# Side-chain changes in a minibinder against shikimate kinase

The target is shikimate kinase from Gammaproteobacteria: MSERSNITLIGMPGAGKSTLGILLAKALAKDFLDTDVLIQQREGRTLQDYQQEHGLEAFQAIEADVLCNLSVHNCVIATGGSAVYSEAAMQALALHSRIVFIDVPLDVLSKRIHNMESRGIVQKPGQDFSALYRERWPLYERAAEIRIDTDHHAMDAVLALMIDRLNKHV

The starting minibinder is: GDDDDEDEELIDEIFWLEDDMLEEVVVEVLKENGGDIKNEKEIQAKIMLKLLEDMKKYVKEELDVDDDDIYEFFDDMMEVLRQ

Folding the sequences together gives this model.
Amino acid sequence: MSERSNITLIGMPGAGKSTLGILLAKALAKDFLDTDVLIQQREGRTLQDYQQEHGLEAFQAIEADVLCNLSVHNCVIATGGSAVYSEAAMQALALHSRIVFIDVPLDVLSKRIHNMESRGIVQKPGQDFSALYRERWPLYERAAEIRIDTDHHAMDAVLALMIDRLNKHV
Amino acid sequence: GDDDDEDEELIDEIFWLEDDMLEEVVVEVLKENGGDIKNEKEIQAKIMLKLLEDMKKYVKEELDVDDDDIYEFFDDMMEVLRQ
């Protein structure tokens, strides 16, 4: 175990963790895993339904348990936006992953939300998204080994930046 | 020009589609495969493939985009997951 073979992606909802993760996995010849998918597979229900029935604290506990017990290798791991709340989970991931924060500016995320709302796609109230961003951003920054400042770049430029930074942080 | 700009804007919107659609896709795939889940990796690949297929369909039908480069983009991602 002379090196960490995994890459874990963290960031806000709407940062493109799964899409960018699949593309990154292709570029680096790695497998891909989405931990929100894994949690839902094991629980047999949506994260929203679980959280509504059992509460946020219970959801965070099962999320942390899944993250702490991952046994994957040579894998790009996309995490849910709330994974960063568990210090234990972030420490466990850091043992086998380089943790990469996909840092999307709030105004870019807000524009993406407004575009989706105007098309009737987003059904959740969006008022608290700015508050969520302010709460989580320092947690992402603190957890990350590599921060990708996406600025206002398009996806292909973001992917190129990720690859470049990962090659320099062997 | 104009086609390239439209593609980039649409790809940015894909990021929100993945977050919005993922939970329902998981439910659908698990219902279809729930009594026979033997390999978490295989089932996750089916989920992610279904997600990409549904996103591609949504782009075509609801956003009214008919662009072969966008369809090729989705097909390329799905190829990764079929490995």

All structures and binding outcomes described here are computed predictions, not measurements.

## Helix 1 and the target's loops

The first variant changes the binder's Trp16→Glu, and the predicted effect is neutral. The tryptophan lies against the target's Pro13, Gly14, Arg112, Ile113, Met116 and Phe129. Glutamate keeps only Arg112 and Met116, but adds a hydrogen bond to the Arg112 backbone, which may offset the lost packing. The starting design remains the reference.

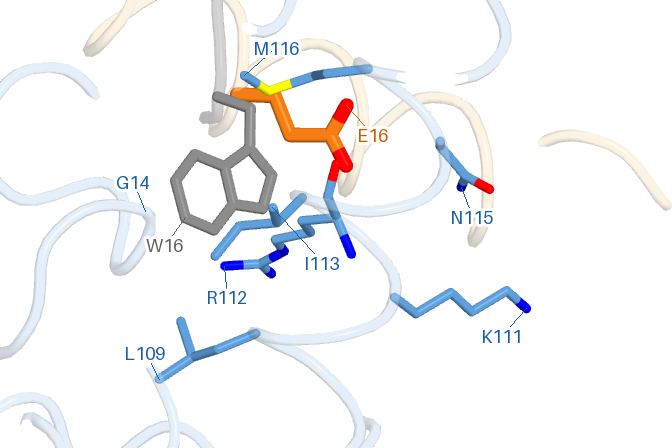
Binder Trp16→Glu near the target's Gly14, Arg112, Ile113 and Met116, with the old side chain in gray, the new one in orange and target residues in blue. Only one of the repeated predictions is pictured each time, with dashes for its possible hydrogen bonds; the text follows the consensus of the predictions, so the two can differ.

Val27→Met, farther along helix 1, is predicted to improve binding. Valine only grazes the target's Thr46, whereas methionine lies along the loop formed by Gly44, Arg45 and Thr46. The longer, flexible side chain probably spans a gap that valine cannot fill. This variant becomes the reference.

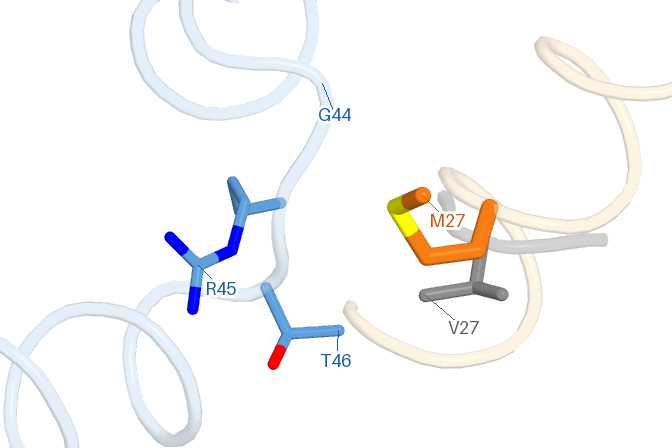
Binder Val27→Met beside the target's Gly44, Arg45 and Thr46.

## Around the target's Val37 and Gln41

With Gln44→Trp in helix 2, the binder underperforms in silico. Glutamine rests on the target's Leu33, Asp34 and Val37 and hydrogen-bonds to Gln41 and the Asp34 backbone. Tryptophan touches Phe32, Leu33 and Val37 but makes neither bond, and the binder's Glu23, Val26 and Ile47 also lose some packing. The large ring seems to leave polar groups unpaired while unsettling nearby parts of the interface, and Gln44 stays.

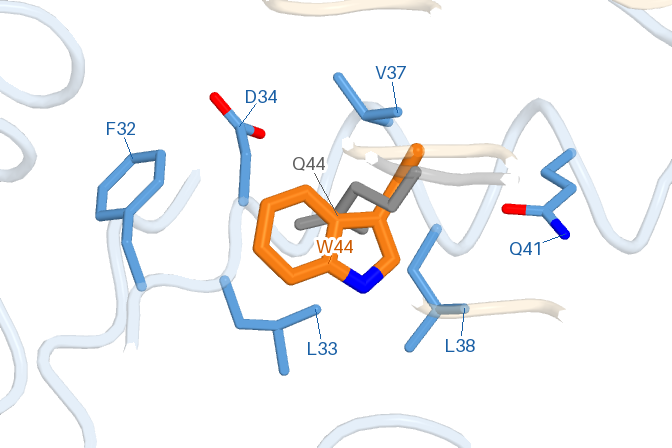
Binder Gln44→Trp with the target's Phe32, Leu33, Asp34, Val37 and Gln41.

Ile37→Leu, in a binder loop, leaves the prediction essentially unchanged. Isoleucine has no lasting contact with the target, and leucine merely brushes the target's Gln41, so the position is probably too peripheral for this swap to matter. The binder's Glu23 loses its contact with the target's Leu47 at no evident cost. The change is not kept.

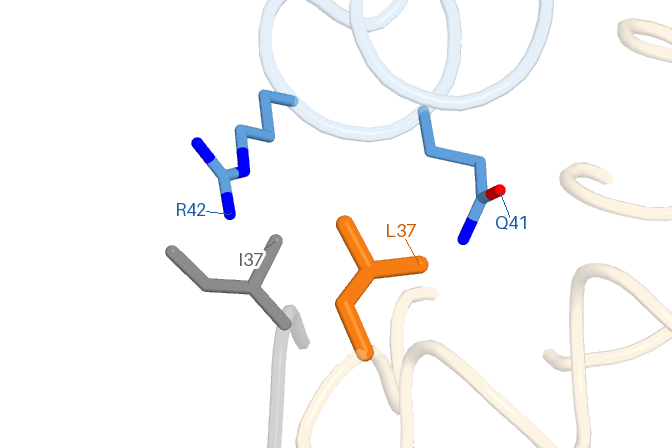
Binder Ile37→Leu near the target's Gln41 and Arg42.

Glu23→Leu, in helix 1, is strongly disfavored by the calculation. Glutamate lies against the target's Thr46 and Leu47 and hydrogen-bonds to the backbone of Gln48, while leucine makes only glancing contact with Gln40 and Leu47. A carboxylate can accept a hydrogen bond from a backbone amide and a hydrocarbon cannot, so the change likely removes an anchor. The reference keeps Glu23.

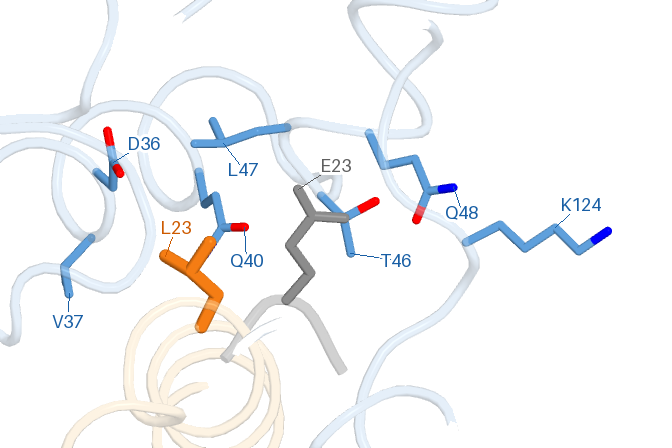
Binder Glu23→Leu with the target's Gln40, Thr46, Leu47 and Gln48.

A variant combining Ile47→Leu and Tyr58→Met, both in helix 2, is far less likely to bind, by the model. In the reference, Ile47 sits on the target's Val37 and Gln41, and Tyr58 just reaches the target's Ile121. The variant cannot be placed reliably on the target, so there are no new contacts to explain the result. Neither change can be blamed alone, and both are dropped.

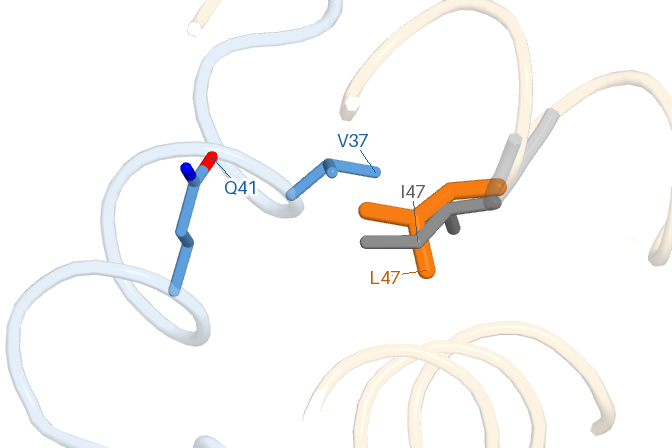
Binder Ile47→Leu beside the target's Val37 and Gln41.

Val26→Ser, in helix 1, performs on a par with the reference in silico. Valine's packing against the target's Val37 and Gln40 gives way to a hydrogen bond between serine and Gln40. The two kinds of contact appear to be worth about the same here, and Val26 is retained.

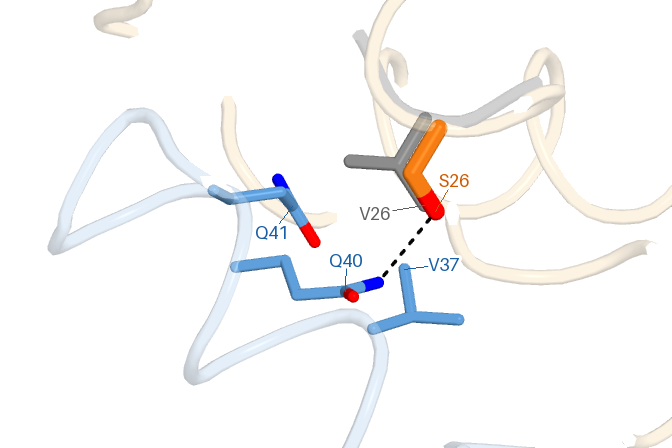
Binder Val26→Ser with the target's Val37, Gln40 and Gln41.

For Glu13→Leu in helix 1 together with Gln44→Asn in helix 2, the predicted effect is positive. Position 13 trades a salt bridge with the target's Arg119 for nonpolar contact across Met116, Arg119 and Ile121. Asparagine, though shorter than glutamine, preserves the hydrogen bonds to the target's Gln41 and Asp34 backbone that tryptophan loses, and the binder's Met48 gains contact with Asp34. The benefit could come from hydrophobic coverage, a closer polar fit or both, as neither change is tested alone. Both enter the reference.

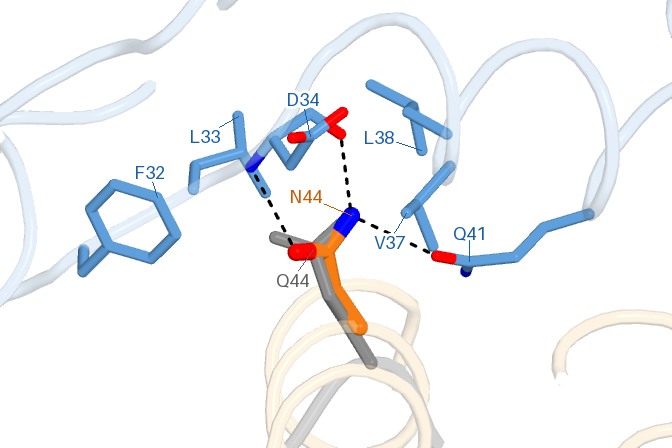
Binder Gln44→Asn with the target's Leu33, Asp34, Val37 and Gln41.

## Nonpolar contacts of helices 1 and 3

Met27→Leu paired with Met77→Asn is predicted to impair binding severely. In the reference, Met27 covers the target's loop from Gly44 to Thr46, and Met77, in helix 3, meets the target's Thr19, Ile22 and Leu23. The model finds no trustworthy arrangement for the new complex, so any explanation is tentative. A polar amide may suit that largely hydrophobic patch poorly, and leucine may lack the reach of Met27, but the two effects cannot be separated. Neither change is kept.

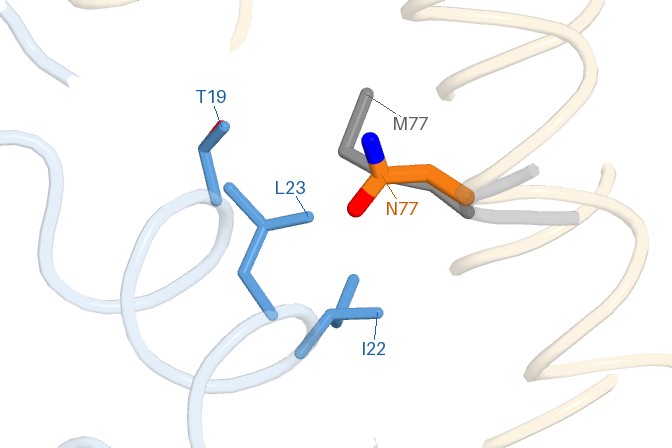
Binder Met77→Asn beside the target's Thr19, Ile22 and Leu23.

The calculation disfavors Leu22→Phe in helix 1. Leucine touches only the target's Val37, while phenylalanine extends to Asp34 and Asp36 as well. Elsewhere, the binder's Glu23 and Lys41 gain contacts, and its Phe15 and Glu40 lose some. A ring pressed against carboxylates may shield them from water without offering a polar partner, which would explain why more contact does not help. Leu22 stays.

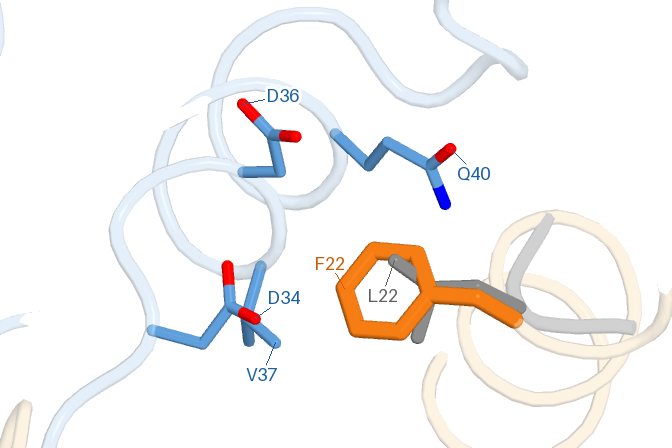
Binder Leu22→Phe with the target's Asp34, Asp36 and Val37.

Met77→Leu outperforms the reference in silico. Both side chains touch the target's Thr19, Ile22 and Leu23, so the local contacts alone do not explain the gain. Leucine favors helices and is less flexible than methionine, and it may fill this patch at a lower entropic cost. Farther away, the binder's Glu23 gains contact with the target's Gln40 and a hydrogen bond to the Leu47 backbone, while the binder's Glu9 and Glu40 lose interactions. Leu77 is carried forward.

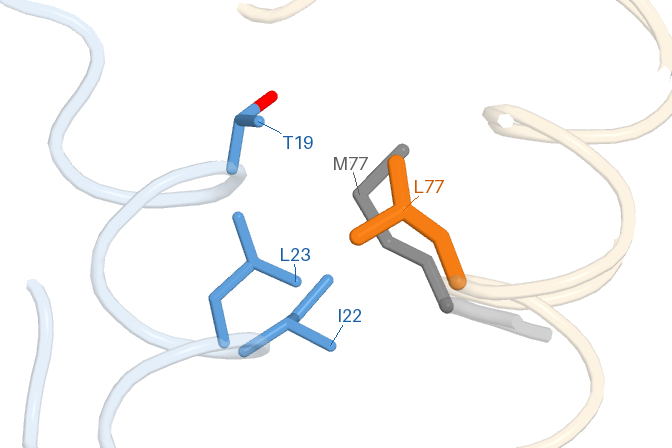
Binder Met77→Leu beside the target's Thr19, Ile22 and Leu23.

## The target's glycine-rich loop and its surroundings

Making Phe15→Glu in helix 1 and Ile47→Val in helix 2 has a negative predicted effect. Phenylalanine nestles among the target's Ala15, Gly16, Thr19, Leu20, Arg112 and Met155. Glutamate instead touches Gly14 and Gly16 and hydrogen-bonds to Thr19, while valine at position 47 keeps the contact with the target's Val37. The lost aromatic packing is the likelier cause, although this pair cannot establish that, and the reference is unchanged.

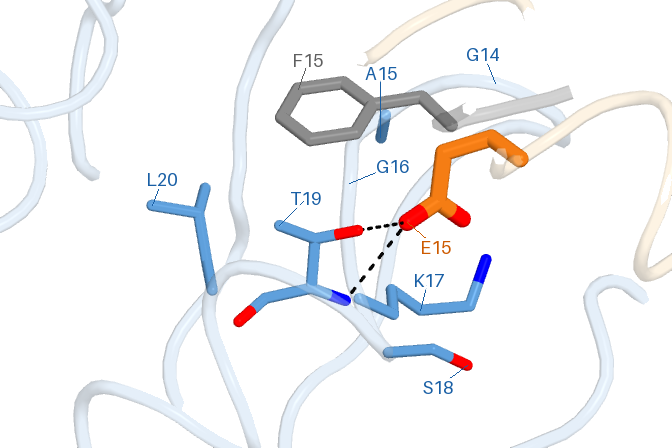
Binder Phe15→Glu with the target's Gly14, Gly16, Thr19 and Leu20.

Phe15→Glu on its own also makes the design less likely to bind, by the model. Glutamate again lies on the target's Gly14 and Gly16, this time bonding to the Lys17 backbone. As in the paired variant, the binder's Trp16 loses the target's Pro13 and Gly14, and the binder's Glu8 loses Ala154. This change is thus sufficient for a predicted loss, apparently because a backbone hydrogen bond cannot replace the ring's broad packing. Phe15 stays.

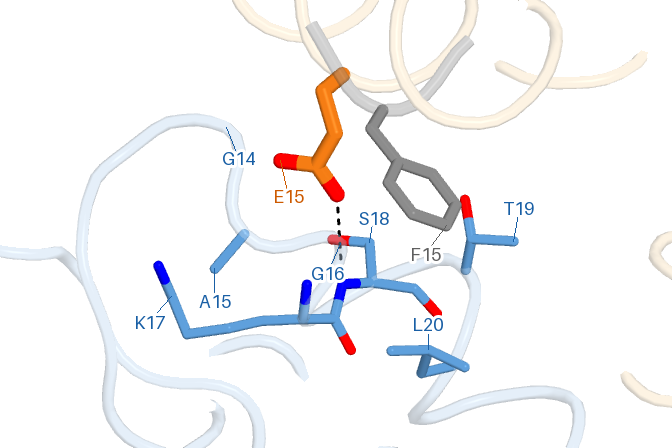
Binder Phe15→Glu with the target's Gly14, Ala15, Gly16 and Lys17.

When Phe15→Glu is combined with Asp76→Glu in helix 3, the variant underperforms in silico. Glu15 bonds to the backbone of the target's Gly16 and Lys17, but the ring's packing is again missing. Asp76 has no stable partner on the target, whereas the longer glutamate reaches the target's Leu23 and forms a salt bridge with Lys26. Any benefit from these contacts is too small to compensate, and neither change is adopted.

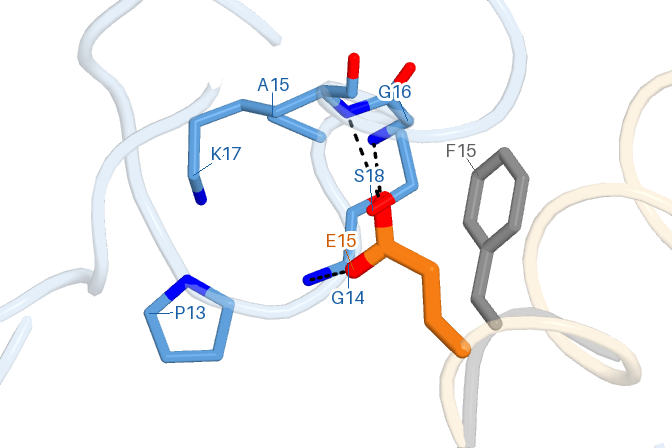
Binder Phe15→Glu, with the old binder laid onto the new pose, beside the target's Pro13 through Ser18.

Asp20→Val, in helix 1, makes no appreciable difference to predicted binding. Aspartate skims the target's Ile121, and valine comes only lightly against Met116 and Val122. Neither engages the surface closely, which probably explains why losing the charge matters so little. The reference keeps Asp20.

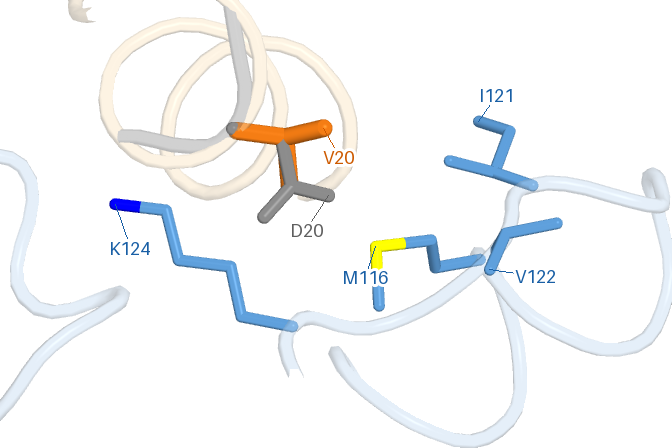
Binder Asp20→Val near the target's Met116, Ile121 and Val122.

## The interface as a whole

The best design carries Glu13→Leu, Val27→Met, Gln44→Asn and Met77→Leu. By the model, it is far more likely to bind than the starting design, and its interface is predicted with confidence.

Its sequence is: GDDDDEDEELIDLIFWLEDDMLEEVVMEVLKENGGDIKNEKEINAKIMLKLLEDMKKYVKEELDVDDDDIYEFFDDLMEVLRQ

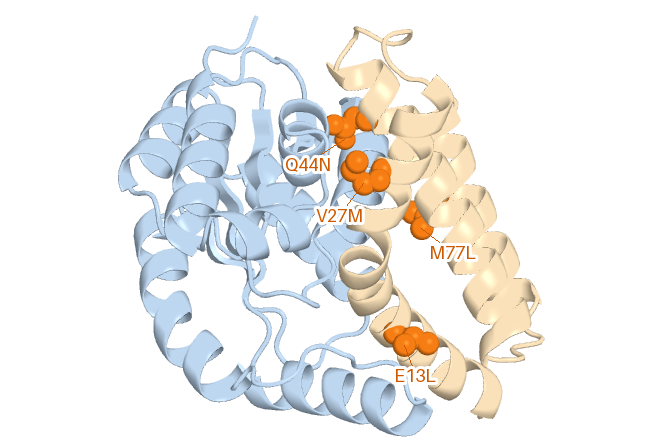
The whole final complex, with the target in pale blue, the binder in pale orange and the side chains that differ from the start as orange spheres.

The predictions favor a binder that combines well-fitted hydrophobic side chains with hydrogen bonds to the target's backbone. On the nonpolar side, they favor the aromatic Phe15 between the target's Thr19, Leu20 and Met155, a long methionine at position 27 along the target's Gly44 to Thr46, and leucine at position 77 against the target's Ile22 and Leu23. On the polar side, they favor Glu23 at the backbone of the target's Leu47 and Gln48, and an amide at position 44 for the backbone of the target's Asp34. Asn44 and Leu13 are supported only as a pair. The binder's Glu18 and Asp19 also bond to the target's backbone, and its Asp12 and Lys41 form salt bridges, but these positions are untested.

The calculations disfavor trading Phe15 for an acid, replacing Glu23 with a nonpolar residue, and placing bulky aromatics at positions 22 or 44. They also weigh heavily against Ile47→Leu with Tyr58→Met, and Met27→Leu with Met77→Asn, without showing which member of each pair is responsible. Binder positions 16, 20, 26 and 37 each tolerate the one substitution tried, with no predicted gain.